Q: The target is a helix-turn-helix transcriptional regulator from Capnocytophaga. Its site mixes aromatic and aliphatic side chains with charged groups and loop backbone, so a nanobody has to cover greasy surface without stranding polar atoms away from water.

The target sequence is MGNLIQRATKKSEKILVKLRQLREEKRYNRETIAEFLNMDTSTYTRIENGQSHLRMDTFFAITEILGVSPISLFVEEEPYTFII

The starting nanobody is EVQLVESGGGVVQPGGSLRLSCAASGFTSDSYNMYWYRQAAGIERELIAAIASSGAILYVDSVKGRFTISRDNSENTMYLQMNSLRAEDTGLYYCARQDLSGSGFLYSFLSFLSWGQGTLVTVSS

Folding the sequences together gives this model.
């Protein structure tokens, strides 16, 4: 990881992976989520796959639909034991 | 603004059934999503069921197969049929409405969910 922006991008991508996993666990298809968000299924798919930016308002709406706390999506898989 | 009134709550034994209603009054559009939330003592409200303008329906796992959301287009009313009630279902049940007639998703969210006052459901033996 070369710089701050690259590390932040990696964390953002992990959030998208978690959102997709949650949707799949709940057996919601992308079309259903897109309908609640009032967007085309293709638009939602590009966001979920990281091909379009995830806006914060869209992020909060997705977590509401999935019934999860937004904070839960920032939890690391592996905690750091040494801090700066 | 749209007013929402929940009704149909009460006291039932475990395994019982209740049917909640959410009646809307005021100016409404044809394009809106509706939601049921539940709040148990000491915790935040949680979404339990939703119905989109298109008719698409979502349930959280804890109510799936026991609760049925529906709406009556002619009466501007949403329903929640609750079967096989458990003690864990005890709480204050709120309906919420999200109009989609504004521009973009952000404007719908910011013009915002209208909430009812809630109807109490108590499941006890």
């Amino acid at each position: 990881m070369g710089n701050l922006i690259q590390r932040a991008t990696k964390k953002s991508e992990k959030i998208l992976v978690k959102l997709r996993q949650l949707r799949e666990e709940k057996r919601y298809n992308r079309e259903t989520i897109a309908e609640f968000l009032n967007m085309d299924t293709s638009t939602y798919t590009r966001i979920e796959n990281g091909q379009s930016h995830l806006r914060m308002d869209t992020f909060f709406a997705i977590t509401e639909i999935l019934g999860v706390s937004p904070i839960s999506l920032f939890v690391e898989e592996e905690p750091y034991t040494f801090i700066i | 603004e749209v007013q929402l009134v929940e009704s149909g709550g009460g006291v039932v034994q475990p395994g019982g059934s209740l049917r909640l209603s959410c009646a809307a009054s005021g100016f409404t559009s044809d394009s809106y999503n509706m939601y049921w939330y539940r709040q148990a003592a000491g915790i935040e409200r949680e979404l339990i069921a939703a119905i989109a303008s298109s008719g698409a329906i979502l349930y959280v796992d804890s109510v799936k197969g026991r609760f049925t959301i529906s709406r009556d287009n002619s009466e501007n009313t949403m329903y929640l049929q609750m079967n096989s009630l458990r003690a864990e279902d005890t709480g204050l049940y709120y309906c919420a409405r999200q109009d989609l007639s504004g521009s973009g998703f952000l404007y719908s969210f910011l013009s915002f969910l209208s909430w009812g006052q809630g109807t109490l459901v108590t499941v006890s033996s």

How should I read the comparisons?

A: Every structure and outcome here is a computational prediction, and none comes from an assay. Each design is compared with the template, the best design so far. Numbering runs sequentially along each chain, not by an antibody scheme, and residues belong to the binder unless marked as the target's.

Q: Is a design with Ala52Tyr, Ser54Asp, Phe105Tyr and Leu106Trp expected to keep, gain or lose binding?

A: It is likely to lose a great deal, and it has no reliable pose. In the template's CDR2, Ala52 lies against target Phe36 and Ser54 hydrogen-bonds to target Glu35, so crowding and charge repulsion are plausible. The larger CDR3 residues may also contribute.

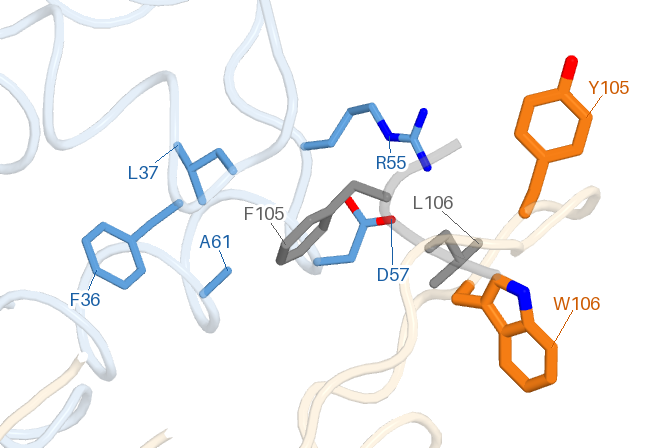
Phe105Tyr and Leu106Trp overlaid on the template's pose, with old side chains gray, new ones orange, and target residues, including Leu37, Asp57 and Ala61, blue. Here and below, any dashes link polar atoms that lie close in one sampled model; the description keeps to bonds found in a majority of the models.

Q: Do Ala52Tyr, Leu58Ile and Leu106Asn make the association less stable?

A: Yes, far less stable in the prediction. The original residues meet target Phe36, Tyr28, Thr32 and Asp57, but their replacements cannot be placed with confidence. Tyrosine may again be too large for position 52.

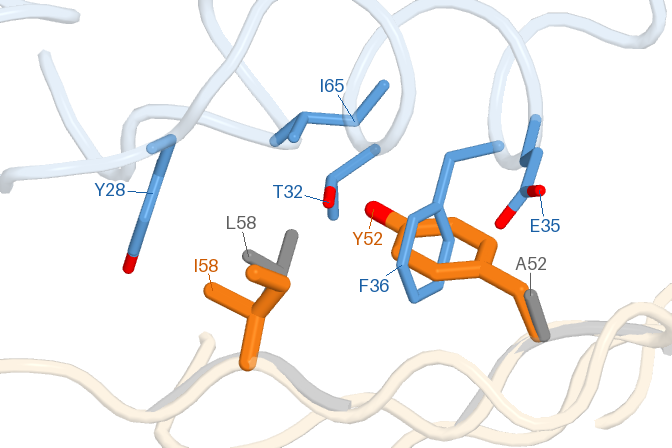
Leu58Ile and Ala52Tyr overlaid on the template's pose near target Tyr28 and Phe36.

Q: Do Leu58Ile and Asp99Leu hurt binding?

A: No, predicted binding is essentially unchanged, and the template stays. In CDR2, Ile58 keeps target Tyr28 and Phe36 while trading target Thr32 for Ile65. Position 99 makes no steady contact either way.

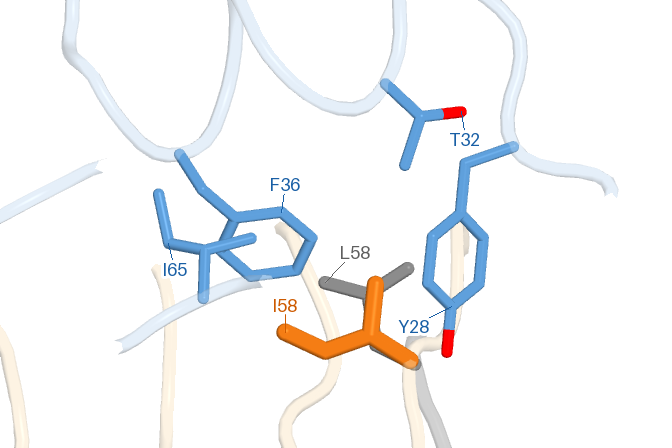
Leu58Ile among target Tyr28, Thr32, Phe36 and Ile65.

Q: Is Ala50Lys with Leu58Tyr and Leu106Arg an improvement or a regression?

A: A large predicted regression, with no dependable pose. Ala50 and Leu58 both rest against target Phe36 in the template, where a long charged chain and a bulky ring probably fit poorly.

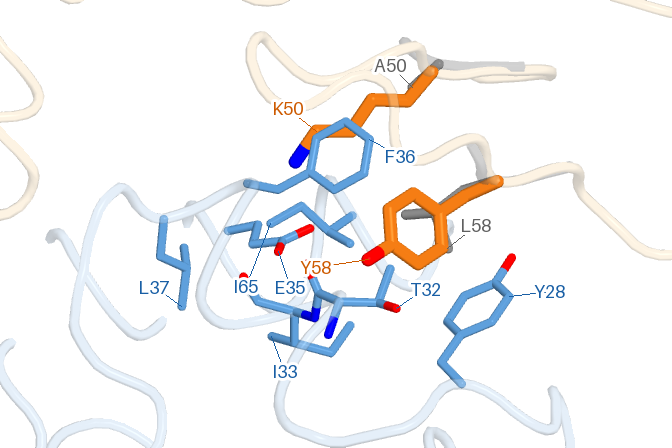
Leu58Tyr and Ala50Lys overlaid on the template's pose near target Tyr28 and Phe36.

Q: Should Ala50Leu, Tyr59Phe, Leu100His and Phe105Arg keep, gain or lose binding?

A: They are likely to lose binding. The new contacts are uncertain, but Phe105 originally covers target Leu37 and Ala61, a nonpolar patch that may suit arginine poorly. Leu50 could also crowd target Phe36.

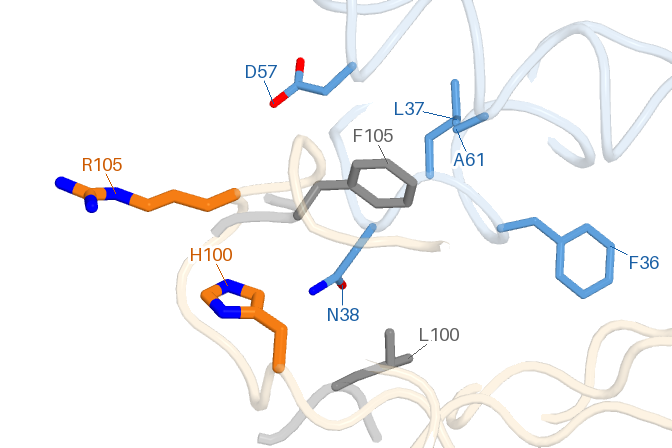
Phe105Arg and Leu100His near target Leu37, Asn38 and Ala61.

Q: Do Asn33Ala and Asp99Glu destabilize the association?

A: Yes, it is predicted to become less stable. Asn33 in CDR1 hydrogen-bonds to the backbone of target Phe36, which an alanine side chain cannot do, whereas Asp99 has no steady partner. With the pose unresolved, that explanation is tentative.

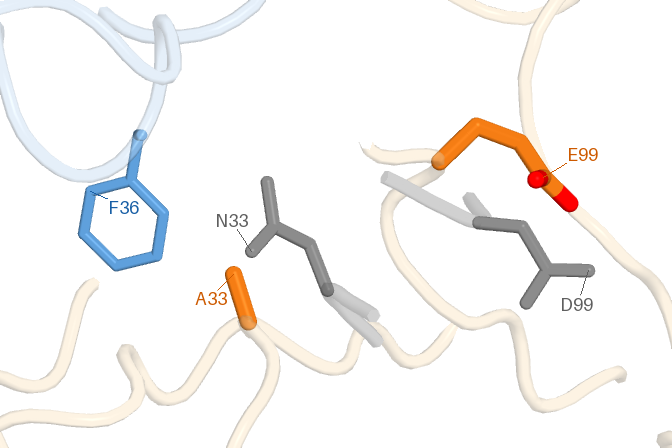
Asn33Ala and Asp99Glu with target Phe36.

Q: Does combining Asn33Tyr, Tyr35Val, Ile51Met and Leu58Phe hurt?

A: Yes, it hurts predicted binding badly. All the original residues border target Phe36, Ile51 only faintly. Reshaping them together probably spoils the fit around that ring, though no trustworthy pose shows how.

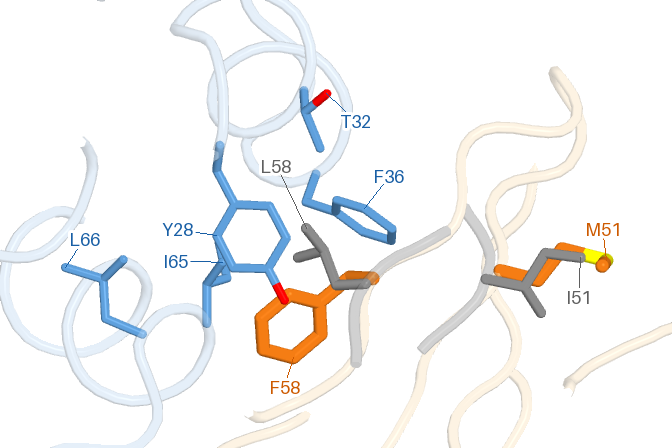
Leu58Phe and Ile51Met near target Tyr28, Phe36 and Ile65.

Q: Are Ala50Ser and Ala56Lys a step forward or back?

A: Neither; the design is predicted to be on par and is not kept. Ser50 still meets target Phe36. Lys56, replacing a marginal contact, forms salt bridges with target Glu31 and Glu35, but Asn33 loses its bond to the target backbone. Exposed salt bridges often earn little, because water already satisfies the charges.

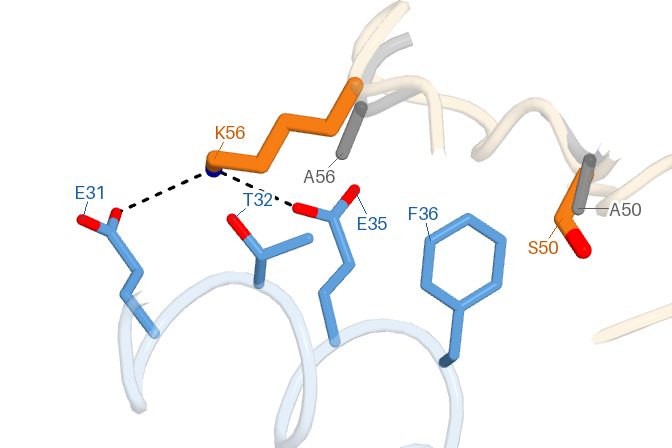
Ala56Lys and Ala50Ser beside target Glu31, Glu35 and Phe36.

Q: What is expected of Leu58Ile, Ser108Gly and Phe109Lys: binding kept, gained or lost?

A: Likely gained, and this becomes the template. Ile58 again reaches target Ile65. In CDR3, Gly108 grazes target Asp57, and Lys109 gives up phenylalanine's contact with target Ala61. In the framework, Leu47 now meets target Glu64, and Asp61 forms a salt bridge with target Lys26. An earlier Leu58Ile design is neutral, which suggests that the CDR3 mutations matter.

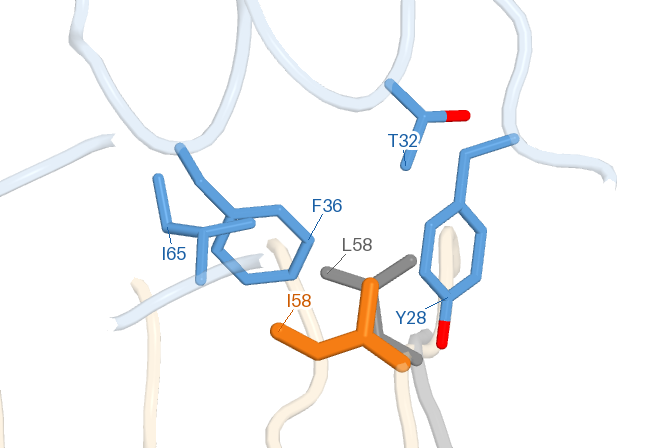
Leu58Ile with target Tyr28, Thr32, Phe36 and Ile65.

Q: Do Ile57Thr and Leu106Arg make the complex less stable?

A: No, it is predicted to be more stable, and both are carried forward. Position 57 still only brushes target Tyr28, and position 106 loses a faint contact with target Asp57. The gains lie nearby: Tyr107 meets target Met39, and Gly108 makes backbone-to-backbone hydrogen bonds with target Leu37 and Thr58. CDR3 seems to settle differently.

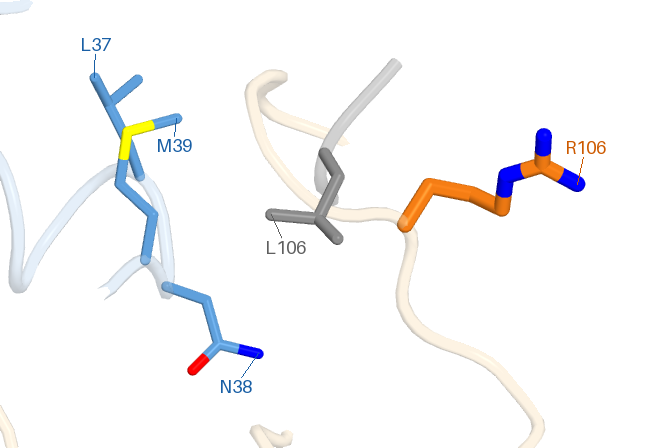
Leu106Arg with target Leu37, Asn38 and Met39.

Q: Do Asn33Ser, Ala52Val and Ala56Lys harm binding?

A: Yes, severely, by prediction, leaving no credible pose. In the template, Asn33 and Ala52 both engage target Glu35 and Phe36. Since Lys56 is tolerated in an earlier design, shortening residue 33 or enlarging residue 52 is the likelier cause.

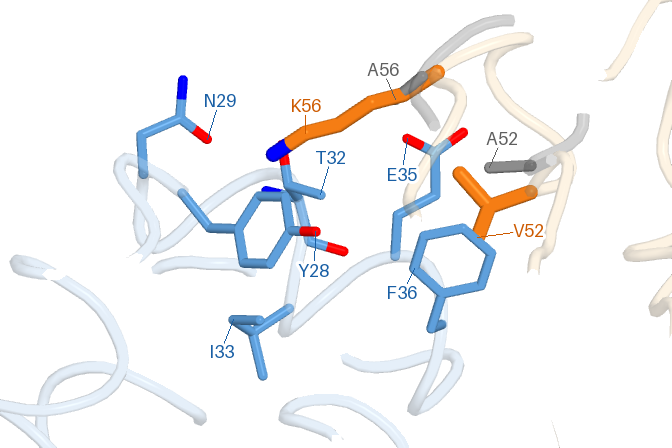
Ala56Lys and Ala52Val overlaid on the template's pose near target Thr32, Glu35 and Phe36.

Q: Is Ile58Leu with Tyr107Phe, Gly108Asp and Lys109Phe an improvement or a regression?

A: A large computed regression. Asp108 loses glycine's backbone bonds, and Phe107 leaves target Asn38 and Met39 for Asp57. Phe109 regains target Ala61 while Leu110 loses it, and Leu58 lets go of target Ile65. Disturbed seating of CDR3 probably explains much of this.

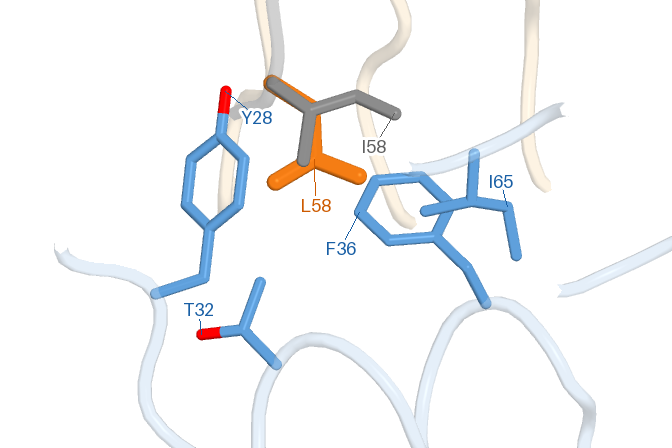
Ile58Leu among target Tyr28, Thr32, Phe36 and Ile65.

Q: Would Ala52Leu, Arg106Leu, Gly108Asp and Lys109Phe keep, gain or lose binding?

A: They are likely to lose it heavily. No pose is reliable, but the design plausibly disturbs both Ala52's fit against target Phe36 and Gly108's approach to target Leu37 and Thr58.

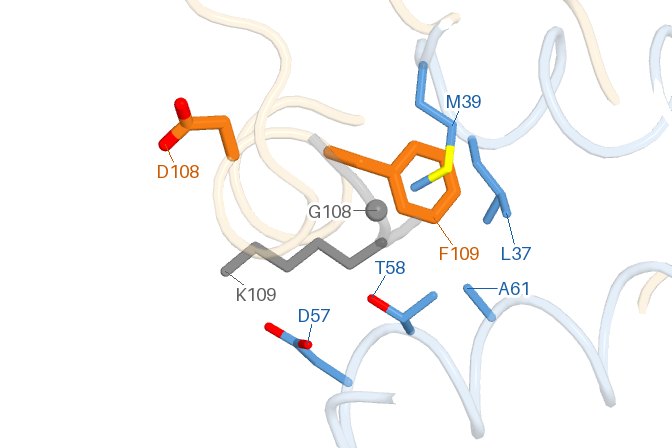
Lys109Phe and Gly108Asp overlaid on the template's pose near target Leu37, Asp57 and Thr58.

Q: Is the association less stable with Tyr35Trp, Ala56Val and Leu100Phe?

A: Yes, as modelled. Trp35 and Phe100 retain target Phe36 and Asn38 respectively, Val56 leans on target Thr32, and Gln98 gains a bond to the backbone of target Phe36. However, Gly108 loses its backbone pairing and Tyr107 loses target Met39, which may outweigh those additions.

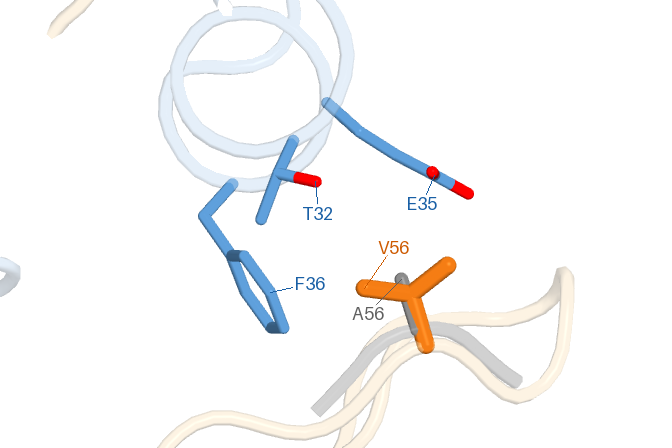
Ala56Val beside target Thr32, Glu35 and Phe36.

Q: Do Ile58Leu, Leu100Tyr and Phe105Gly hurt?

A: Yes, predicted binding falls sharply. Positions 58 and 100 keep their partners, and position 105 loses only a glancing contact with target Asn38. Yet Gly108's bonds to target Leu37 and Thr58 vanish, suggesting an indirect effect on loop shape.

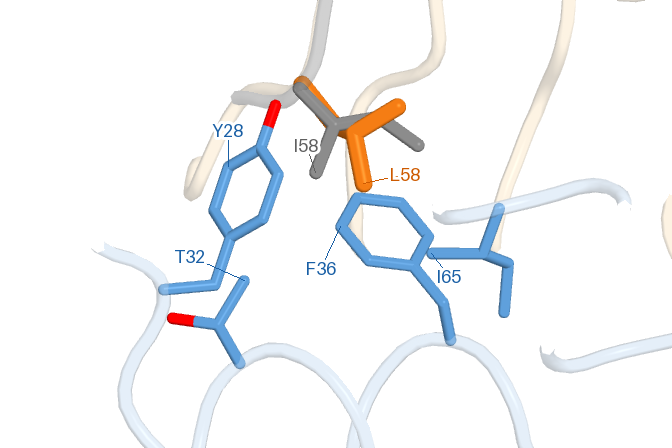
Ile58Leu with target Tyr28, Phe36 and Ile65.

Q: Do Thr57Ser and Ile58Tyr improve on the template or fall behind it?

A: They fall far behind in predicted binding, with an uncertain pose. Thr57 hardly reaches the target, whereas Ile58 nestles among target Tyr28, Phe36 and Ile65, where tyrosine probably lacks room.

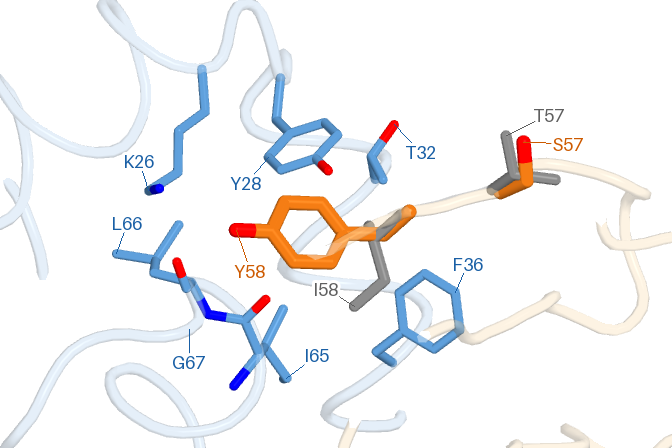
Ile58Tyr and Thr57Ser overlaid on the template's pose near target Tyr28, Phe36 and Ile65.

Q: Is binding kept, gained or lost with Asn33Leu, Ser54Lys, Ile58Val and Tyr107Leu?

A: Much is likely to be lost. Leu33 and Lys54 give up side-chain hydrogen bonds to target Glu35, Val58 no longer reaches target Ile65, and Leu107 leaves target Asn38 and Met39. The pose shifts and Gly108's backbone pairing goes, so no single mutation can be blamed.

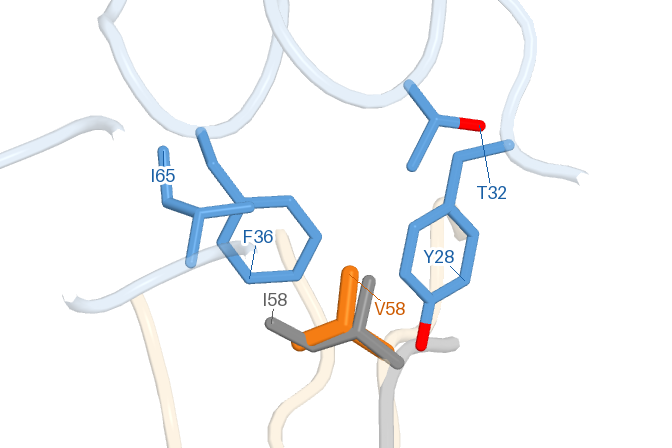
Ile58Val with target Tyr28, Phe36 and Ile65.

Q: Do Tyr35Trp, Ser53Val, Phe105Pro and Tyr107Gly make the association less stable?

A: No, it is predicted to become more stable, and this is the new template. Pro105 and Gly107 trade side-chain contacts around target Asn38 for backbone hydrogen bonds to target Arg55. The backbones of Val53 and Leu100 bond to target Glu35 and Asn38 respectively. Trp35 stays against target Phe36, whose backbone again bonds to Gln98. Proline's rigidity and glycine's freedom may help shape CDR3, but the mutations share the credit.

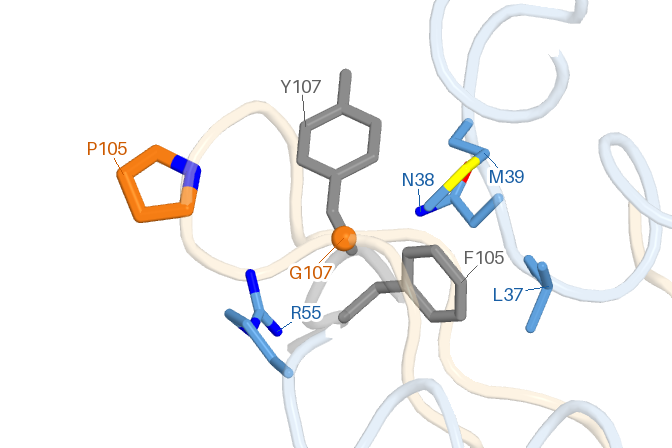
Tyr107Gly and Phe105Pro near target Asn38, Met39 and Arg55.

Q: Do Ile58Val, Tyr59Trp and Gly108Pro hurt binding?

A: Yes, greatly, in the prediction. Pro108 touches target Leu37 and Ala61 but loses glycine's hydrogen bonds, consistent with proline's missing amide hydrogen. The bonds to target Arg55 also go, and Val58 loses target Ile65. Trp59's added backbone bond to target Lys26 apparently cannot compensate.

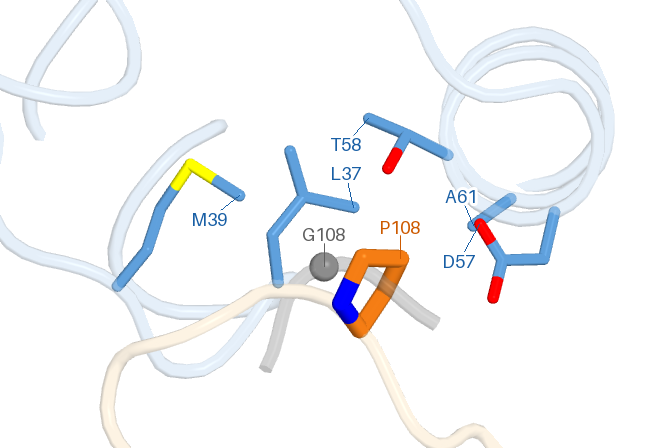
Gly108Pro beside target Leu37, Thr58 and Ala61.

Q: Which design is best overall?

A: The one carrying Tyr35Trp, Ser53Val, Ile57Thr, Leu58Ile, Phe105Pro, Leu106Arg, Tyr107Gly, Ser108Gly and Phe109Lys. It is predicted to bind far better than the start, with a confidently modelled interface.

Its sequence is EVQLVESGGGVVQPGGSLRLSCAASGFTSDSYNMWWYRQAAGIERELIAAIAVSGATIYVDSVKGRFTISRDNSENTMYLQMNSLRAEDTGLYYCARQDLSGSGPRGGKLSFLSWGQGTLVTVSS

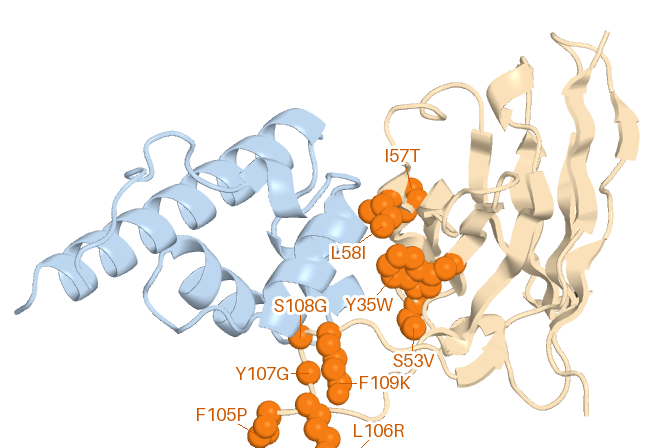
The whole final complex, with the target pale blue, the binder pale orange, and side chains that differ from the start as orange spheres.

Q: What does this target want from a binder?

A: The predictions favor a close fit around target Phe36: an aromatic residue at binder position 35, small residues at 50 and 52, and isoleucine at 58, reaching target Tyr28 and Ile65. Around that core they favor polar partners, with Asn33 and Ser54 for target Glu35, Tyr37 for target Glu64, and Asp61 for target Lys26.

In CDR3 they favor backbone hydrogen bonding, with Gly108 against target Leu37 and Thr58, and Pro105 and Gly107 facing target Arg55. Designs fare worse when they enlarge Ala52, put bulk at 50 or a ring at 58, or replace Asn33 or Gly108. Those mutations always come with others, so each warning is an inference. Added contacts alone are no assurance of better predicted binding, especially when the loop's backbone pairing is lost.